Scientist: The target is a copper(I)-binding protein from Rhizobiaceae: MHRLFAIFLLLLPLPALAHDFKAGDLVIDHPKIVETPPGAKVAAGYLTVVNSGSVDDRLVAIESTAVPRVEMHASKIVDGVASMKQMTDGFAVPAGKTVGLGEDGTHAMFMDLDRQLKAGEKIDAVLVFEKAGRVNVVFNVEKRSAKKNESHEQH
The starting minibinder is: QEIIYLTPGEKEEAIEWIKDYEEAAKPNATNEVVDFYFIFAMIARGTGDPELLRLVQRALNAIDDWNRRNQ

Predicted complex (target, then binder):
């Protein structure tokens, strides 16, 4: 009696959309913007930079045709007051280090929005590095992390 | 400061976001939590809505108290 096992052909998982971008010895990992609530005129964005080179660099600007103004900020809450200070000297990317815009209260602020940003959108941008120069990236708009009873997605 | 108009439905959604982030802040105020409370403060000021202003200030005070206790 011959029983053929039905070999279930597992579809190879599609590779996760590549969220890294390269500029010389820099790898920009997971540029993201968090979706906005109603009435928001700004959005917070984050990314990680891996500098595998021997040269210190600095992210000095973020530019986008989709968003009128992008700034890098550091935020804190002190005595019940939310404050934000622009990082006018840019964001340091030391040689041999991995650093996050989104650590220690830092972020990109996408400003003067004319509409709400929704999860699933993509925002084209240019990162301007002092040494590595200009690199085209895409910020993915992702769901907010603090939603009660949000999402039954399993990964 | 920009003037912001919310429909009643948009105001209820904004309140939901504010409360969700207040709850998420209790164990640990992450960078996203702090950034969103700046955003919520801008919305509340832009609307001039007394309820939004109170909710945002309550949450900011709670986060500040938590940060002080966990230093």
């Amino acid at each position: 009696m011959h029983r053929l096992f039905a070999i279930f052909l597992l579809l190879l998982p599609l590779p996760a959309l590549a969220h890294d971008f390269k500029a010389g010895d820099l790898v920009i990992d997971h540029p993201k913007i968090v979706e906005t609530p109603p009435g928001a005129k700004v959005a917070a964005g984050y990314l990680t930079v891996v500098n595998s080179g021997s040269v210190d660099d600095r992210l000095v600007a973020i530019e986008s045709t989709a968003v009128p103004r992008v700034e890098m900020h550091a935020s804190k809450i002190v005595d019940g007051v939310a404050s934000m200070k622009q990082m006018t000297d840019g964001f340091a990317v030391p040689a041999g280090k991995t650093v996050g815009l989104g650590e220690d209260g830092t972020h990109a602020m996408f400003m003067d929005l004319d509409r709400q940003l929704k999860a699933g959108e993509k925002i084209d941008a240019v990162l301007v590095f002092e040494k590595a120069g200009r690199v085209n990236v895409v910020f993915n708009v992702e769901k907010r992390s603090a939603k009660k009873n949000e999402s039954h997605e399993q990964h | 400061q920009e003037i912001i108009y919310l429909t009643p439905g948009e105001k209820e959604e904004a309140i939901e976001w504010i409360k969700d982030y207040e709850e998420a802040a209790k164990p640990n105020a992450t960078n996203e939590v702090v950034d969103f409370y700046f955003i919520f403060a801008m919305i509340a000021r832009g609307t001039g809505d007394p309820e939004l202003l109170r909710l945002v200030q309550r949450a900011l005070n709670a986060i500040d108290d938590w940060n002080r206790r966990n230093q």

Colleague: The structures and every effect on binding come from computer prediction, not measurement.

Scientist: What does E32W do in the binder's second helix?

Colleague: It is predicted to weaken binding. Glu32 rests against target Val34 and hydrogen-bonds to Ser145, including its backbone. Tryptophan touches Ser145 without those bonds, and binder Asn31 loses its bond to target Gly102. The site probably needs a hydrogen-bond acceptor more than bulk.

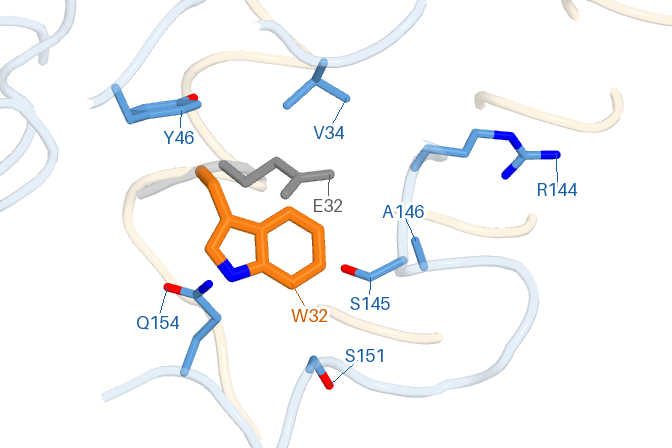
E32W near target Val34 and Ser145, with the old side chain gray, the new one orange and target residues blue. Dashes in these pictures mark polar contacts in a single prediction; only those that persist from model to model count as bonds in the text.

Scientist: And I43Y, further along that helix?

Colleague: That mutant comes out behind in the prediction. Ile43 lies against target Pro37, Gly39 and Ala40. Tyrosine keeps these and adds a hydrogen bond to the Pro38 backbone, but binder Leu6 and Ile39 lose touch with Pro38 and Pro37, respectively. The larger ring may disturb its neighbors' fit around this loop.

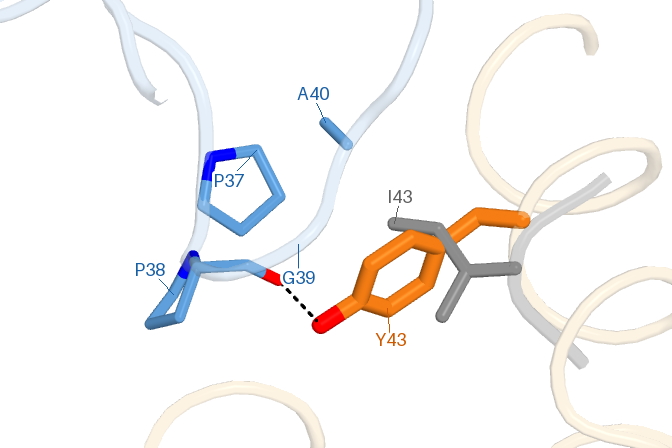
I43Y beside target Pro37, Pro38, Gly39 and Ala40.

Scientist: What about V34L in the binder?

Colleague: Predicted binding is about the same. Both side chains meet target Ile77, so the extra carbon seems to add little. The starting design remains the template.

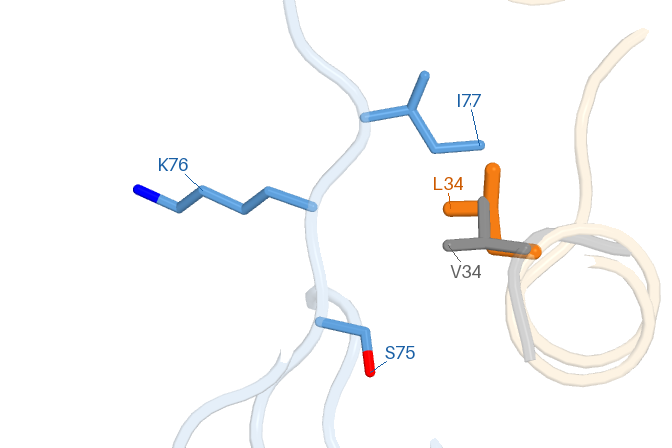
V34L beside target Ser75, Lys76 and Ile77.

Scientist: How does E32K fare?

Colleague: It is predicted to bind worse. Lysine only grazes target Gly102, giving up the Ser145 bonds, and binder Asn31 loses its backbone bonds to target Gly102 and Gly105. Like tryptophan, lysine cannot accept hydrogen bonds through its side chain, which may explain both results.

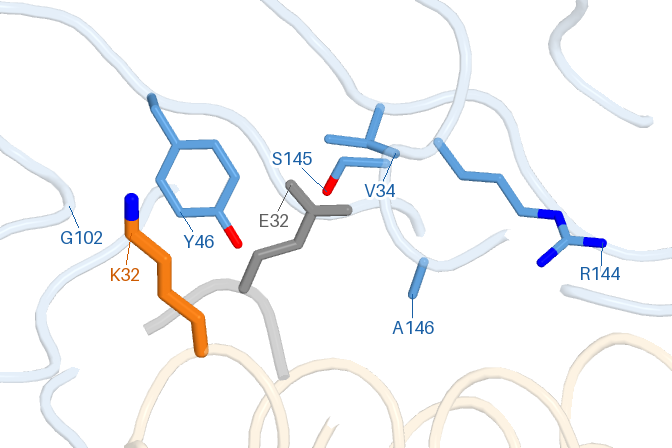
E32K near target Val34, Gly102 and Ser145.

Scientist: What happens with L6F, in the binder's opening loop?

Colleague: The prediction hardly moves. Phenylalanine covers target Pro38 as leucine does, so either nonpolar group appears to serve.

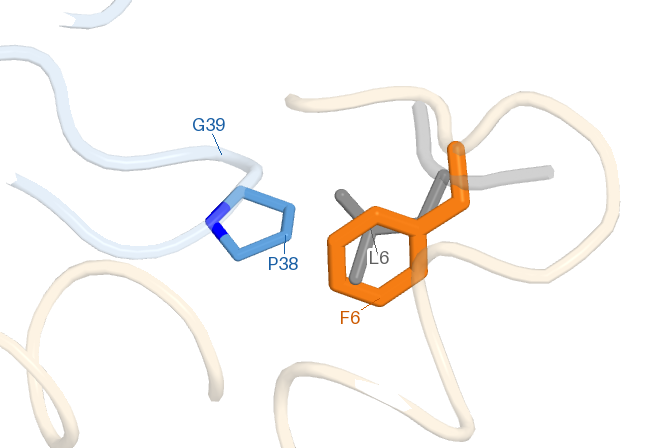
L6F beside target Pro38 and Gly39.

Scientist: And Y37F, in the second helix?

Colleague: This replacement is predicted to strengthen binding, and the mutant becomes the template. Tyr37 has no lasting contact with the target, whereas phenylalanine brushes its Ile77 and Ala82. Removing the hydroxyl may suit that nonpolar patch, though the contact is light.

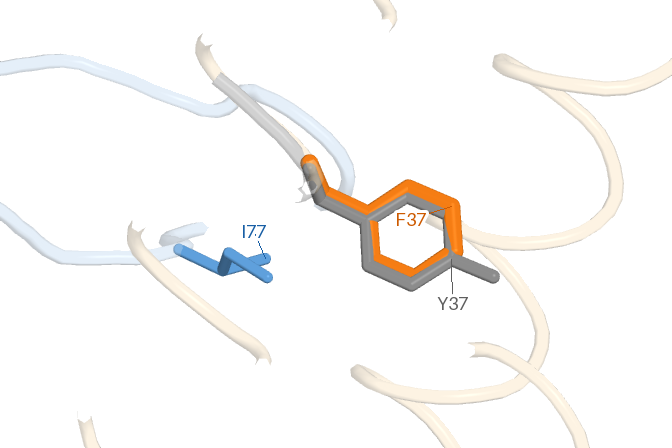
Y37F near target Ile77.

Scientist: What does K19E do in the first helix?

Colleague: It comes out level with the template in the prediction. Neither residue stays in contact with the target, which is probably why reversing the charge matters little.

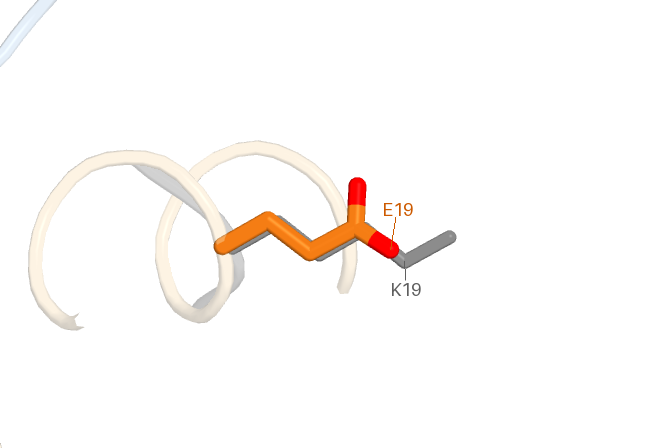
K19E, with no target residue close enough to draw.

Scientist: How about L60I, in the third helix?

Colleague: Binding is predicted to stay much the same. Leu60 touches target Ile77 and Gly80, while isoleucine meets Gly80, Val81 and Ala82. Binder Asp64 picks up contact with target Ile77 and Val78, so the changes may balance.

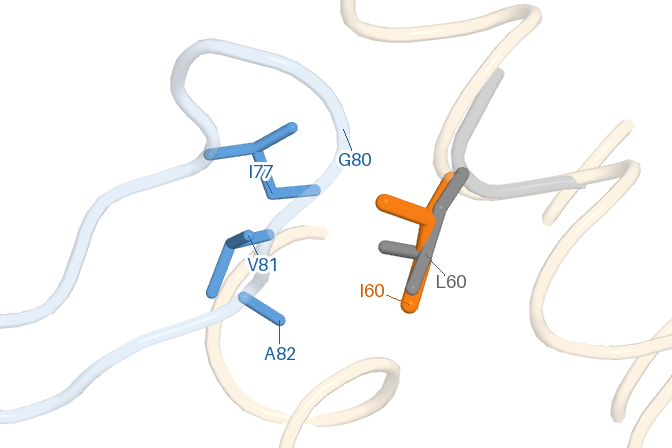
L60I beside target Ile77, Gly80, Val81 and Ala82.

Scientist: What comes of F36L, in the second helix?

Colleague: There is no clear change in predicted binding. Phe36 sits against target Val34 and Pro37, which leucine only just reaches. The ring's snugger fit seems dispensable.

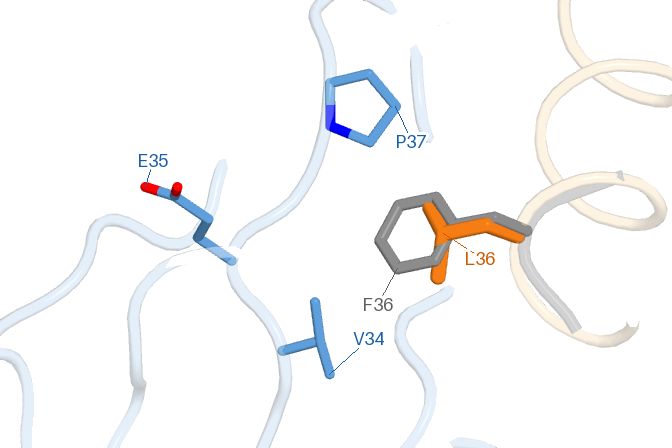
F36L near target Val34, Glu35 and Pro37.

Scientist: And F38Y, two residues along?

Colleague: It is predicted to bind about as well as the template. Phe38 contacts target Ala82 and Met84, and tyrosine adds Ser83. Its hydroxyl finds no hydrogen-bond partner on the target.

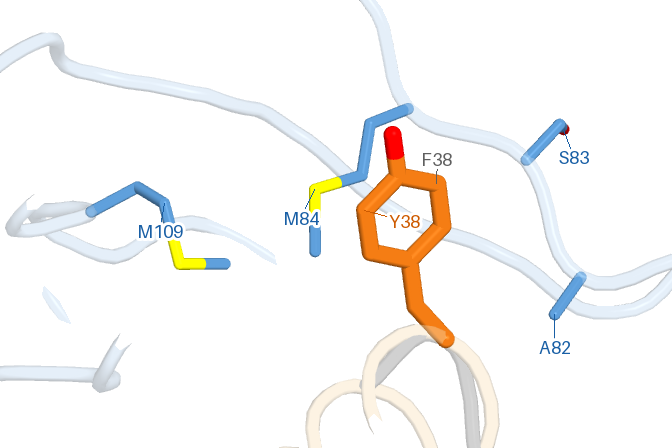
F38Y beside target Ala82, Ser83 and Met84.

Scientist: What if the replacement is F38I?

Colleague: The prediction is essentially unchanged. Isoleucine keeps target Ala82 and Met84 and adds Ser75 and Ser83, while binder Asp35 loses a hydrogen bond to Ser75. These strand residues apparently accept an aromatic or a branched side chain.

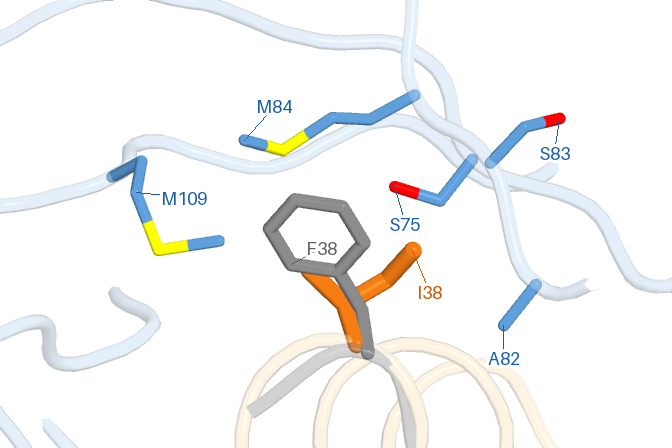
F38I beside target Ser75, Ala82, Ser83 and Met84.

Scientist: How does E2R do, near the binder's N-terminus?

Colleague: It comes out even in the prediction. In this template Glu2 only skims target Lys41, and arginine makes no persistent contact. That opposite-charge pairing seems to contribute little.

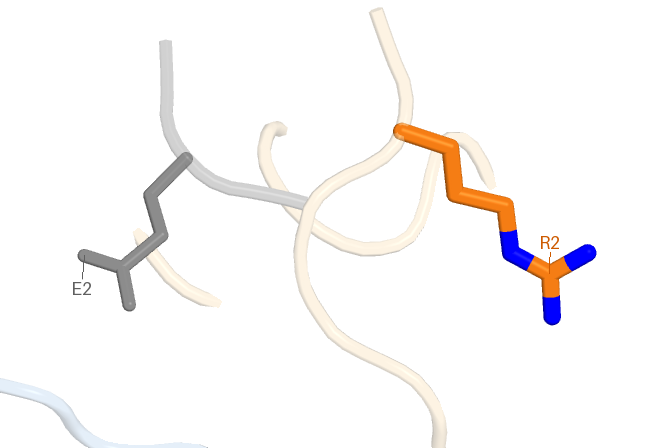
E2R, with the old binder laid onto the new pose and no target residue close enough to draw.

Scientist: What about A59L, in the third helix?

Colleague: It comes out ahead in the prediction and becomes the template, carrying Y37F with it. Neither alanine nor leucine holds a contact with the target. Elsewhere, binder Phe37 settles against target Ile77 and Ala82, and Glu32 against Ser145, while binder Val34 and Asp35 lose contact with target Ser75. Leucine may adjust how the helices fit together, but the contacts do not establish the cause.

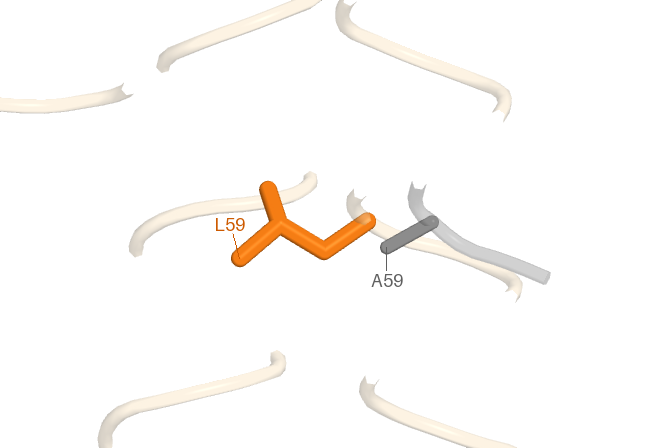
A59L, with no target residue close enough to draw.

Scientist: And A14S, in the first helix?

Colleague: Predicted binding holds steady. Alanine and serine both just brush target Pro38, and the hydroxyl gains no bond to the target.

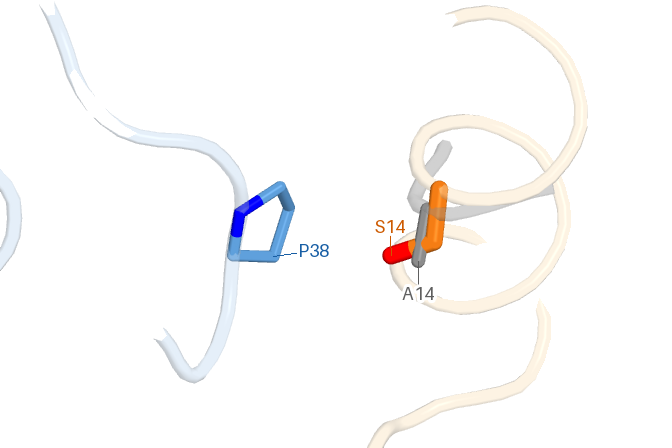
A14S near target Pro38.

Scientist: What does A14Q do there?

Colleague: It makes little difference to the prediction. Glutamine reaches target Pro37 as well as Pro38, but only faintly. The position looks peripheral enough to tolerate short or long polar groups.

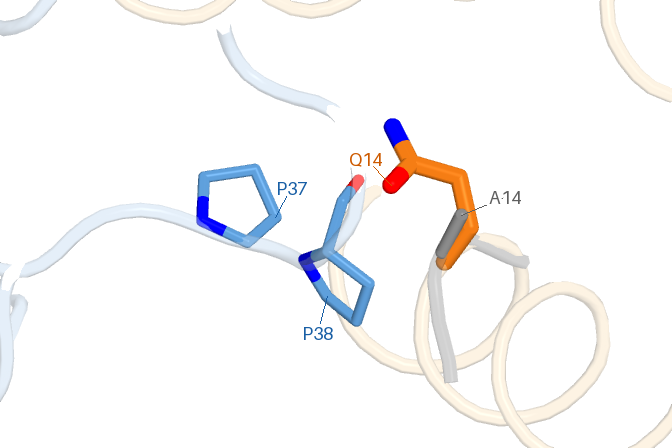
A14Q near target Pro37 and Pro38.

Scientist: How does F36S fare?

Colleague: It is predicted to bind much like the template. Serine gives up phenylalanine's contacts with target Val34 and Pro37, while binder Asp20 and Asp35 gain contact with target Arg144 and Ala44, respectively. Together with F36L, this suggests the interface does not depend on the ring.

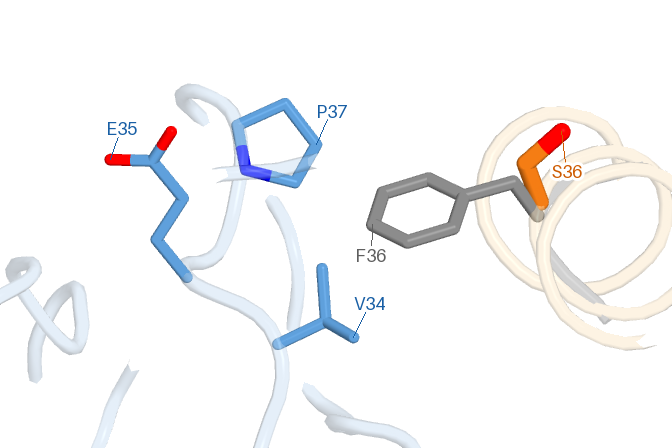
F36S near target Val34, Glu35 and Pro37.

Scientist: And F37V?

Colleague: The prediction puts it on a par with the template, which keeps Phe37. Valine retains target Ile77 but loses Ala82, and binder Ile39 gains contact with target Val42. Since valine matches phenylalanine, which comes out ahead of tyrosine, being nonpolar probably matters more here than being aromatic.

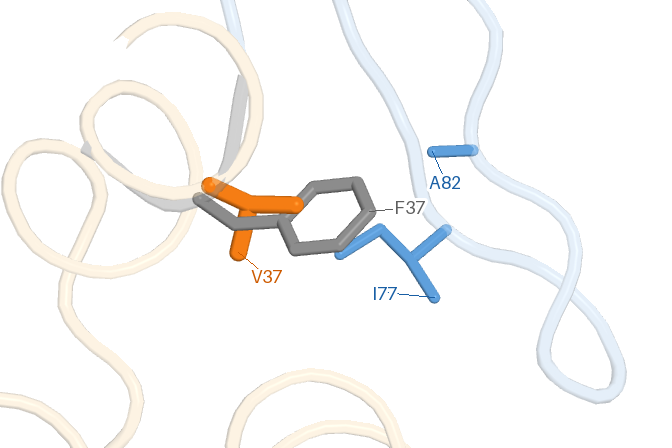
F37V beside target Ile77 and Ala82.

Scientist: Which design is best overall?

Colleague: The one combining Y37F and A59L, which is predicted to bind far better than the start, with a confidently modelled interface: QEIIYLTPGEKEEAIEWIKDYEEAAKPNATNEVVDFFFIFAMIARGTGDPELLRLVQRLLNAIDDWNRRNQ

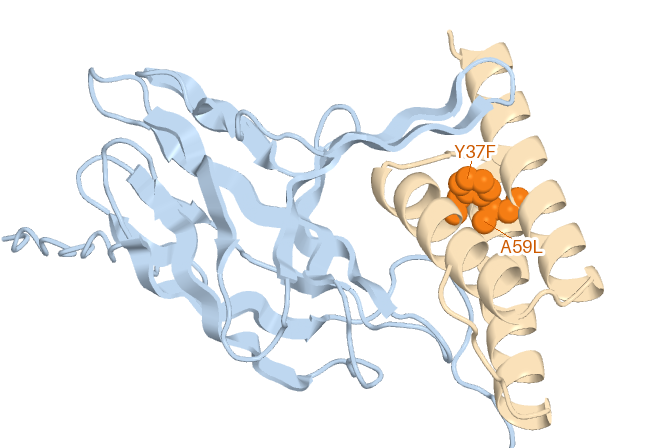
The final complex, with the target pale blue, the binder pale orange and the Y37F and A59L side chains as orange spheres.

Scientist: So what does this target want from a binder?

Colleague: The predictions favor nonpolar cover on two patches. Binder Trp17, Ile39, Phe40 and Ile43 gather around the loop holding target Pro37, while binder Val34, Phe37, Leu60 and Ile63 meet target Ile77. They favor a side chain without tyrosine's hydroxyl at binder position 37, and leucine over alanine at 59, away from the contact surface.

Among polar contacts, they favor keeping binder Glu32 bonded to target Ser145. The model also pairs binder Asp35 with target Tyr46 and His107, Asp20 with Arg144, and Asp64 with the backbone of Asp79 and Gly80, though no mutant replaces these aspartates.

Binder positions 2, 6, 14, 19, 34, 36, 38 and 60 tolerate the replacements tried, without predicted gain. What the predictions advise against is tryptophan or lysine at 32, and tyrosine at 43, where the compact isoleucine is favored even though tyrosine adds a hydrogen bond.